Designing an antibody Fv against a DksA C4-type domain-containing protein

Target sequence: MLKDSIAQADKARLEWMLQQVEDHVARLREERSRLAPDSLEWGWVDEALFEARSLRRNLRTALRMAGSLFECERCGAIHNPEWVAAYGLRCDAECDGRLREVEV

Starting Fv, with VH and VL each numbered sequentially: VH: QVQLVESGGGSVQPGRSLRLSCEASGFIFRLNAMHWVRQPPGKGLEWVSSISVLGDTTAYADSVKGRFTISRDNARNSLYLQMNSLRLEDTAFYYCAKLPANAISGENGEDYWGQGTLVTVSS VL: QSVLTQPPSASGTPGQRVTISCSGSSSNIGKNPVYWYQQLPGTAPKLLIYRNDKRPSGVPDRFSGSRSGTSASLAISGLRSEDEADYYCAALDSSLNLGWVFGTGTKVTVL

Predicted starting complex, target first:
């Protein structure tokens, strides 16, 4: 019922959901490309595309959390993949520990 | 409500063994490194042992190394301390604890402690 | 093996400022943040200061901490009778992964 429920129980389901949203984004992009930019229909599809892309971003974030976390060898702190992408396999400025991937 | 509940303390003679248990609730046990800290009656705190989230890294104070073994069962939210070859100086309250991390991320200003279980080693 | 050295006691009257020193080494306080614990009689320790100078929610701002070199200090300003307790510093020690060291403890008495 916390982050670990999302990370463990639902990875395959999250991957399936992401694929559905990717397909939806592709369809909306194609539909928008066929509409006049000043039409009401273009505006409706553009709004739907914005929302679909927002959901895609959220699902990609959830999949990163579901598949990988990183534990500091020195202090035991848990970091997400976004931290590692930003700062590497280092804990932070006040800890010289190195991070290792843990599956959770 | 976070709880850490220790059990398994008692009185034993030198050279005997005890096994302490700690049951955790109210936080995600498997994502936290865990610790044993002891306090002889009327004296100060002494770190005893720590274990990583996966249980594959352990650390021990020199005073207990080779005699004590920390372990965890993440499916049961449980932490253990096997204490062999007990000595008079092992007499203490033993606390199960989640100690703070060094990292800035999140609200790492919280730790959790149990109420302790008393181990008495006497002849 | 390693221990952080604290004075065994400190005292003050209500309203005064009391400081508690904590002396360590390059492998603990010299490399790692310091944590302070308050322990009231008959209870488990409570975290008072984390990462040198930060207070958990609910800890009054009259408690403050600092770290310099291999030493740390806890200050209690505006001393109150409820501050009568044992105080411990603590830090990770980089000679071990997940290894901790605690201070010898300081009993604070309010006169």
């Amino acid at each position: 019922m916390l982050k670990d429920s999302i990370a463990q129980a639902d990875k395959a389901r999250l991957e399936w959901m992401l694929q559905q949203v990717e397909d939806h984004v592709a369809r909306l992009r194609e539909e928008r490309s066929r509409l006049a930019p000043d039409s009401l229909e273009w505006g409706w599809v553009d709004e739907a595309l914005f929302e679909a892309r927002s959901l895609r971003r959220n699902l990609r974030t959830a999949l990163r959390m579901a598949g990988s976390l990183f534990e500091c060898e020195r202090c035991g702190a848990i970091h997400n993949p976004e931290w590692v992408a930003a700062y590497g396999l280092r804990c932070d400025a006040e800890c010289d520990g190195r991070l290792r991937e843990v599956e959770v | 409500q976070v709880q850490l509940v220790e059990s398994g303390g008692g009185s034993v003679q030198p050279g005997r063994s005890l096994r302490l248990s700690c049951e955790a609730s109210g936080f995600i046990f498997r994502l936290n490194a865990m610790h044993w800290v002891r306090q002889p009656p009327g004296k100060g705190l002494e770190w005893v042992s720590s274990i990583s989230v996966l249980g594959d890294t352990t650390a021990y104070a020199d005073s207990v190394k080779g005699r004590f073994t920390i372990s965890r069962d993440n499916a049961r939210n449980s932490l253990y301390l096997q204490m062999n070859s007990l000595r008079l100086e092992d007499t203490a309250f033993y606390y199960c604890a989640k100690l703070p991390a060094n990292a800035i991320s999140g609200e790492n200003g919280e730790d959790y402690w149990g109420q302790g279980t008393l181990v008495t080693v006497s002849s | 093996q390693s221990v952080l050295t604290q004075p065994p006691s400190a005292s003050g009257t209500p309203g005064q400022r009391v400081t508690i020193s904590c002396s360590g080494s390059s492998s603990n306080i010299g490399k790692n943040p310091v944590y302070w614990y308050q322990q009231l009689p008959g209870t488990a320790p409570k975290l008072l200061i984390y990462r040198n100078d930060k207070r958990p929610s609910g800890v009054p701002d009259r408690f403050s901490g600092s770290r310099s070199g291999t030493s740390a200090s806890l200050a209690i300003s505006g001393l109150r009778s409820e501050d009568e307790a044992d105080y411990y510093c603590a830090a990770l020690d980089s000679s071990l992964n997940l290894g901790w060291v605690f201070g010898t403890g300081t009993k604070v008495t309010v006169l």

Every structure and binding outcome here comes from computation, not experiment.

1. The binder with VH G109H/VL L92Y is predicted to be a stronger hit than the starting sequence, and becomes the parent sequence. The start has no reliable bound model, but this mutant does. In CDR-L3, VL Y92 rests against target R74 and C75 and hydrogen-bonds to the C75 backbone, while VH H109 in CDR-H3 makes no consistent contact. The tyrosine is the likelier contributor, though the replacements are not tested separately.

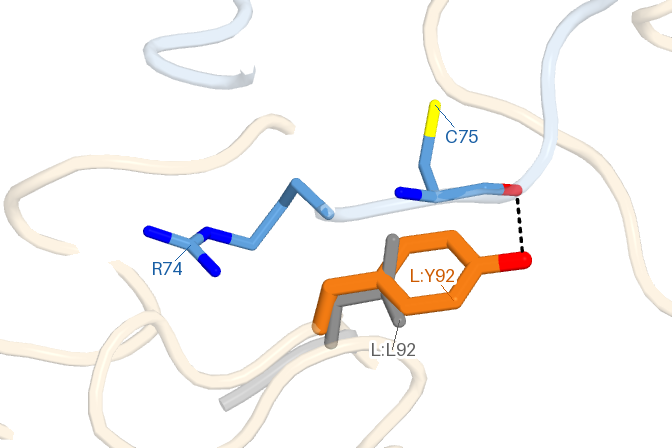
VL L92Y beside target R74 and C75, with the old side chain gray, the new one orange and the target's residues blue. Each close-up shows one of several predicted models, with close polar atoms joined by dashes; a bond that most other predictions lack is treated as absent in the text.

2. Next is VH A103N. Predicted outcome: a large loss of affinity. This CDR-H3 alanine only grazes target A77, H79, C91 and D92, yet with asparagine the model cannot settle on a complex. There may be little room here for a larger, polar group.

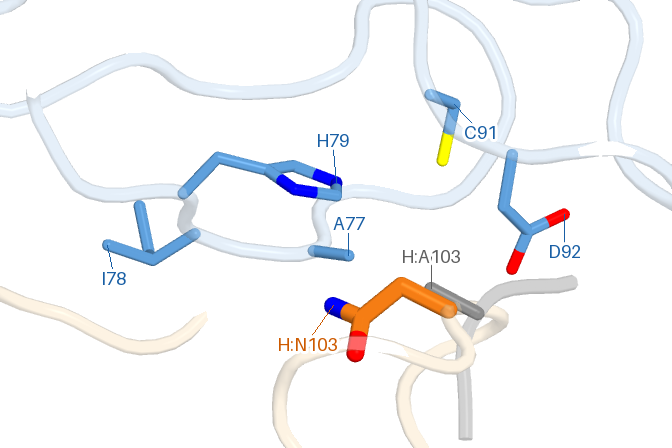
VH A103N with target A77, I78, H79, C91 and D92.

3. The VH S52D/VL S94V mutant is built from the parent sequence. In the model it is much the weaker binder, with no dependable placement. VL S94 hydrogen-bonds to target R74 and D96, and valine has no hydroxyl to offer them. VH S52, in CDR-H2, brushes target E71 and R100, so aspartate puts a negative charge near a glutamate. Either could be responsible.

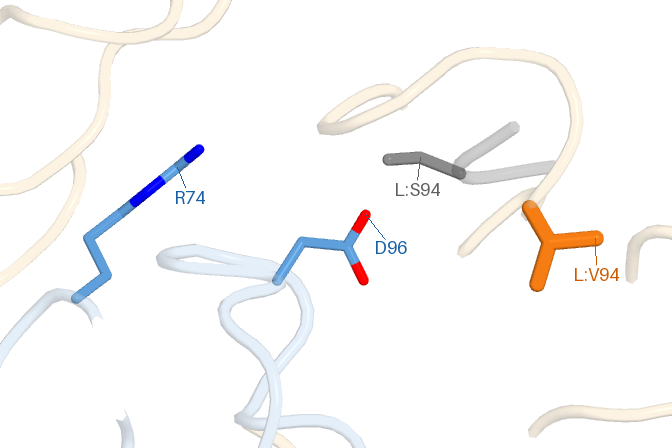
VL S94V with target R74 and D96.

4. VL Y92F/N97Y, compared with the parent sequence, is predicted to reduce affinity sharply, leaving no convincing complex. Phenylalanine keeps the ring but lacks the hydroxyl that can bond to the target C75 backbone. VL N97, which lies against target E73 and hydrogen-bonds to R74, gives way to something much bulkier. We cannot separate the two effects.

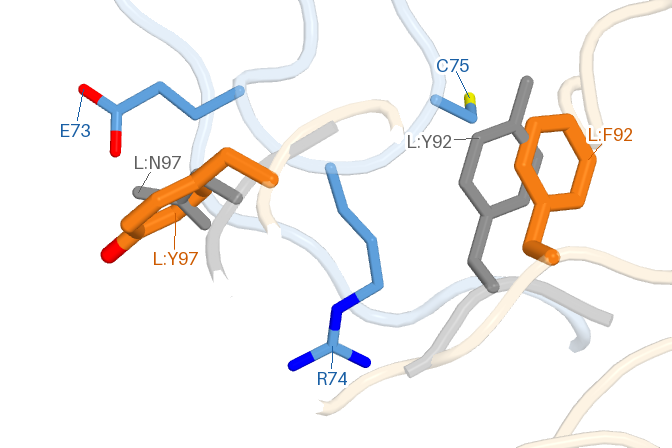
VL Y92F/N97Y with target E73, R74 and C75.

5. Now VL R51N, which is expected to bind far more loosely than the parent sequence. This CDR-L2 arginine forms a salt bridge with target D92 and leans on E94. Asparagine is shorter and neutral, and no clear binding mode survives, suggesting that this acidic patch favors a long, positive partner.

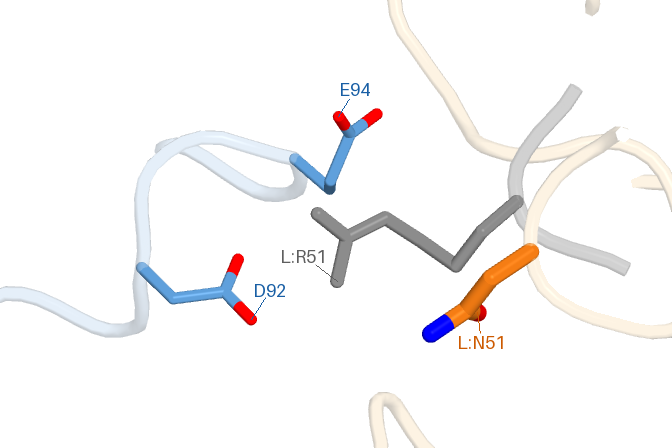
VL R51N with target D92 and E94.

6. The binder with VH D56Y is modelled as a weaker hit than the parent sequence. VH D56 in CDR-H2 makes a salt bridge with target R100. Tyrosine removes the charge and adds bulk, and the placement becomes uncertain, so the ion pair probably helps hold this loop.

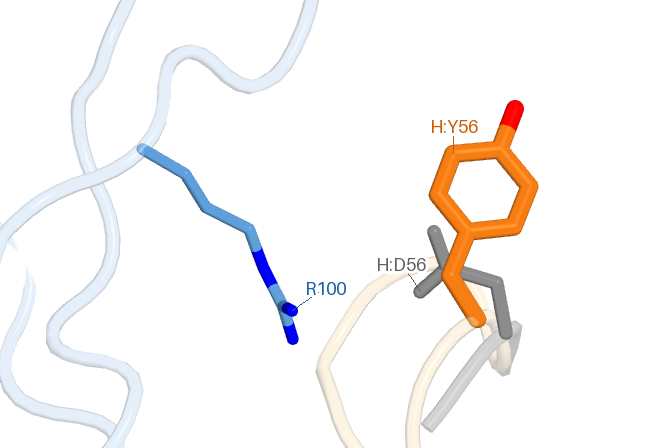
VH D56Y with target R100.

7. We move next door, to VH T57E. Predicted outcome: a large loss of affinity. The threonine makes only glancing contact with target R100. Glutamate might seem a natural partner for that arginine, but no reliable complex forms. The contacts do not explain why, though a second acid beside VH D56 may be unfavorable.

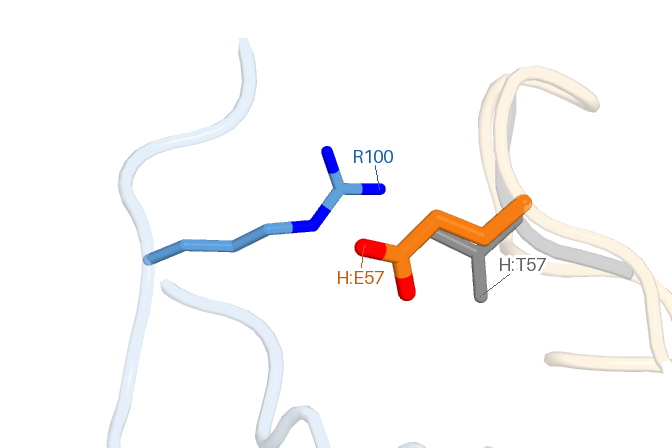
VH T57E, laid onto the earlier design's pose, with target R100.

8. The VH L54M/E110K mutant, built from the parent sequence, is computed to be the stronger binder and takes over as parent. In CDR-H2, methionine sits against target V102 just as leucine does. CDR-H3 position 110 has no persistent contact before or after, while VH A103 gains packing against target D92. The charge reversal may suit this acid-rich target, but neither replacement can claim the gain alone.

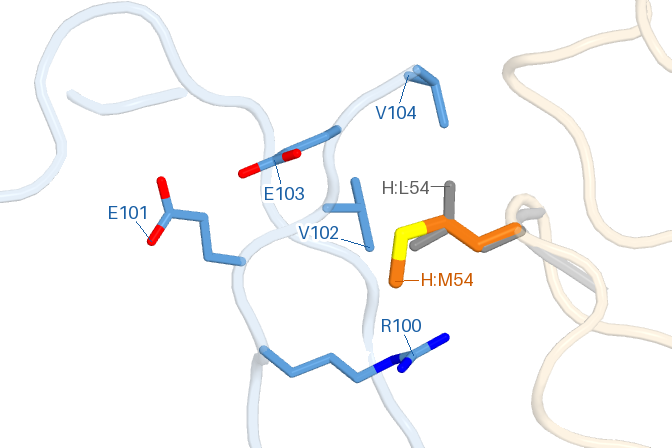
VH L54M with target R100, E101, V102, E103 and V104.

9. VH L31I/V53Y, compared with the parent sequence, is predicted to reduce affinity greatly, and the bound arrangement becomes unreliable. VH L31 in CDR-H1 contacts target L69 and V104. VH V53 nestles against target E71, V102 and V104, with a backbone hydrogen bond to E71. Both new residues can pack, so shape is the likely problem, whether the altered branching or the large ring.

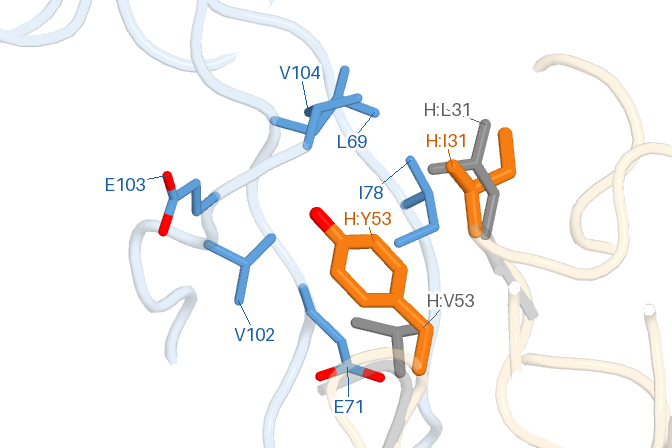
VH L31I/V53Y with target L69, E71, I78, V102, E103 and V104.

10. Consider VH R30H/N108L, predicted to be looser than the parent sequence. In CDR-H1, histidine trades a faint contact with target V104 for a hydrogen bond to target K3. In CDR-H3, leucine still touches target A77 but loses the asparagine's hydrogen bond to the I78 backbone. That loss may outweigh the new contacts, which include VH V53 against target I78, although the pair leaves the cause open.

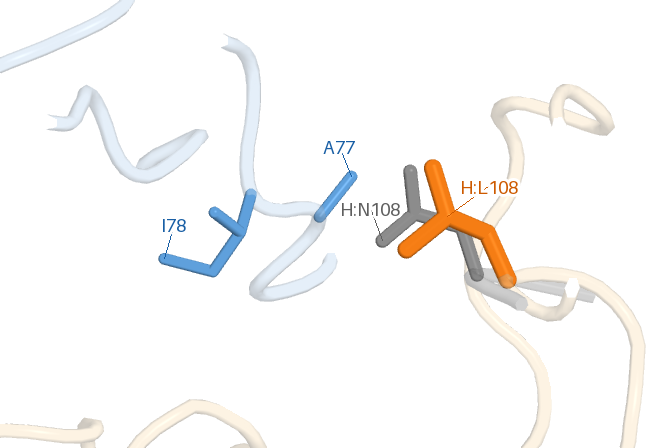
VH N108L with target A77 and I78.

11. The binder with VH R30L is a stronger predicted hit than the parent sequence, and we carry it forward. Where arginine hardly reaches target V104, leucine packs against W16 and M17 on a target helix. The Fv shifts, bringing VH I28 onto target V21, H24 and L55. In exchange, VH L31, V53 and A103 let go of target L69, V102 and D92, respectively. Covering this largely hydrophobic surface appears to be worth the trade.

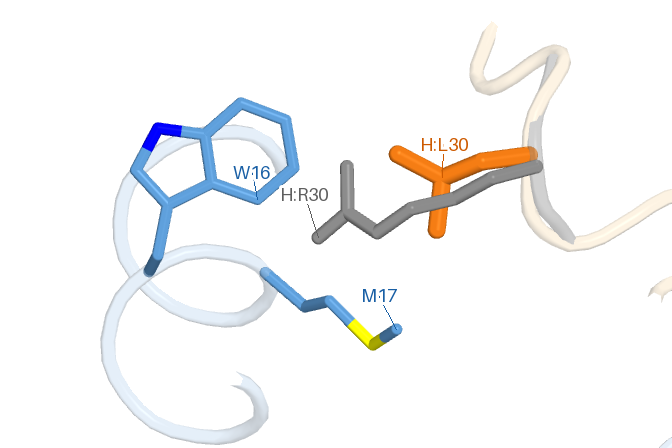
VH R30L with target W16 and M17, the old binder laid onto the new pose.

12. Back in CDR-L3, we try VL Y92L/N97D. Predicted outcome: a large loss of affinity. Leucine retains contact with target C75 but not R74. Aspartate turns the hydrogen bond with target R74 into a salt bridge, but also sits close to the like charge of E73. The Fv moves, and VH I28 leaves target V21, H24 and L55. A new salt bridge, along with a few contacts gained in VH, apparently cannot offset all this.

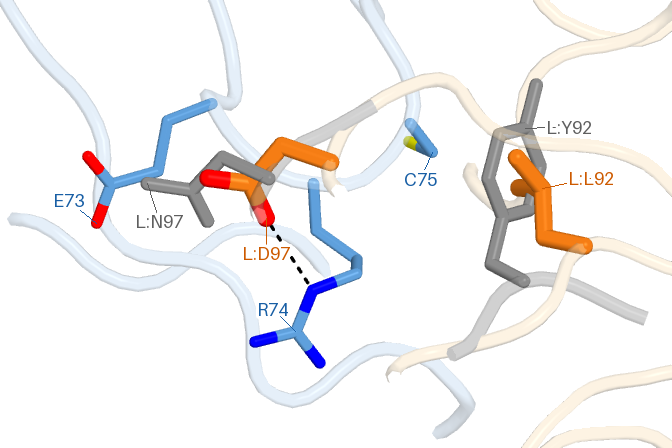
VL Y92L/N97D with target E73, R74 and C75.

13. The VH S52K mutant is built from the parent sequence. It is predicted to be by far the weaker binder, with no trustworthy complex. Serine just skims target E71, and lysine could in principle pair with it. Since the earlier aspartate mutant also fares badly, albeit with a second replacement, this position may prefer a small, neutral residue.

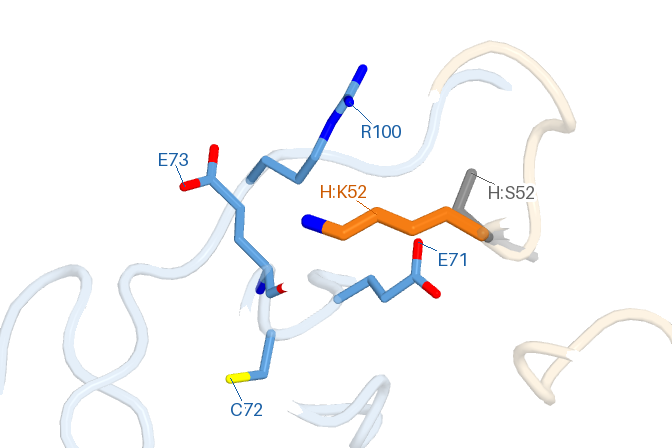
VH S52K, laid onto the earlier design's pose, with target E71, C72, E73 and R100.

14. VL N97S, compared with the parent sequence, is predicted to enhance affinity and becomes the new parent. Serine gives up the asparagine's packing on target E73 and its bond to R74, and hydrogen-bonds to the E73 backbone instead. The VL L96 backbone now bonds to target R74, and VH V53 regains target V102. A small, uncharged side chain seems to let the loop seat better, consistent with the poor showing of the mutants carrying tyrosine or aspartate here.

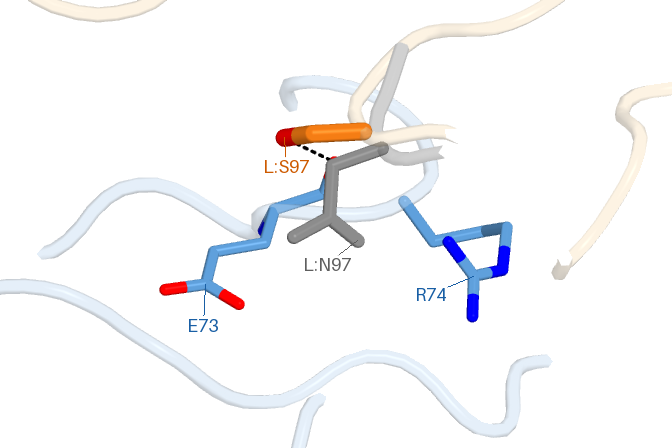
VL N97S with target E73 and R74.

15. Now VL L98R, expected to be far looser than the parent sequence. This CDR-L3 leucine lies against target C75 and shares a backbone-to-backbone hydrogen bond with E73. Arginine loses both, packing instead on target E71 and E73 and forming a salt bridge with E71, close to the positive R100. VH I28, I104 and K110 also lose their packing on target L55, E94 and E47, respectively. The lost anchor and the repulsion probably outweigh the ion pair.

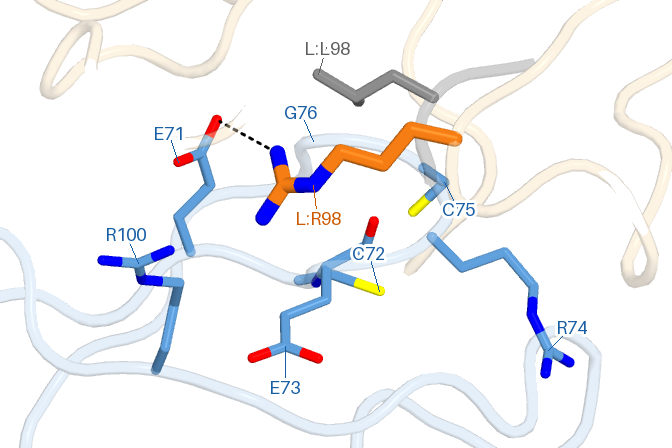
VL L98R with target E71, C72, E73, R74, C75, G76 and R100.

16. The binder with VL Y92K is modelled as a much weaker hit than the parent sequence, with no well-defined complex. Lysine removes the ring that lies against target R74 and C75 and the hydroxyl available to the C75 backbone, and brings a positive charge near R74. This single replacement supports the view that tyrosine is an anchor.

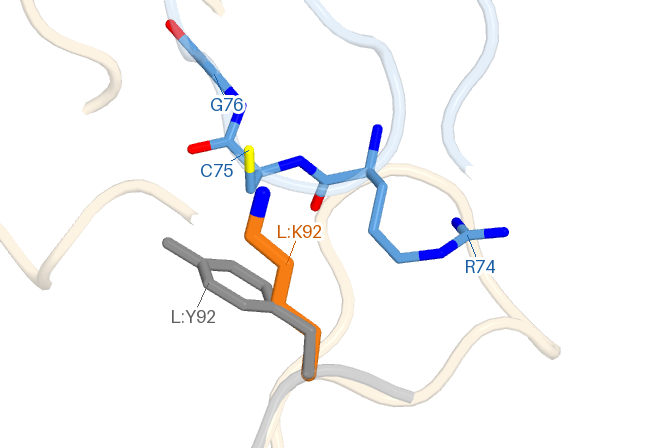
VL Y92K, laid onto the earlier design's pose, with target R74, C75 and G76.

The best design is mutant 14, which carries VH R30L/L54M/G109H/E110K and VL L92Y/N97S. It is predicted to bind far better than the start, with a confidently modelled interface.

Final sequence: VH: QVQLVESGGGSVQPGRSLRLSCEASGFIFLLNAMHWVRQPPGKGLEWVSSISVMGDTTAYADSVKGRFTISRDNARNSLYLQMNSLRLEDTAFYYCAKLPANAISGENHKDYWGQGTLVTVSS VL: QSVLTQPPSASGTPGQRVTISCSGSSSNIGKNPVYWYQQLPGTAPKLLIYRNDKRPSGVPDRFSGSRSGTSASLAISGLRSEDEADYYCAAYDSSLSLGWVFGTGTKVTVL

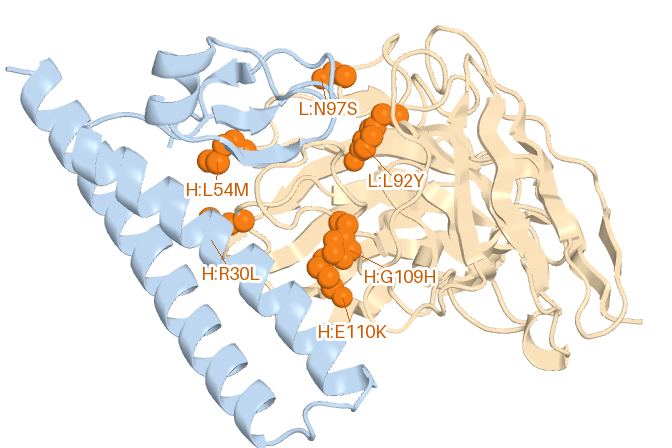
The whole final complex, with the target pale blue, the binder pale orange and side chains that differ from the start as orange spheres.

So what does this target want? At its E73–C75 loop, the predictions favor close packing and hydrogen bonds, many involving backbone: tyrosine at VL 92, small hydroxyl side chains at VL 94 and 97, and leucine at VL 98. On the helical surface formed by target W16, M17, V21, H24 and L55, they favor aliphatic residues at VH 28, 30 and 31. VH V53 and M54 cover target V102, and VH D56 supplies a negative partner for target R100.

In the final model, CDR-H3 meets the target's acids, with VH K98 pairing with E51, VH H109 and K110 engaging E47, and the backbone of VH I104 and S105 bonding to D92, though none of these contacts is tested alone. The predictions also favor keeping arginine at VL 51 and threonine at VH 57. They argue against enlarging VH S52 or A103, and against adding a charge where the target presents both signs side by side, as at E71 and R100 or E73 and R74.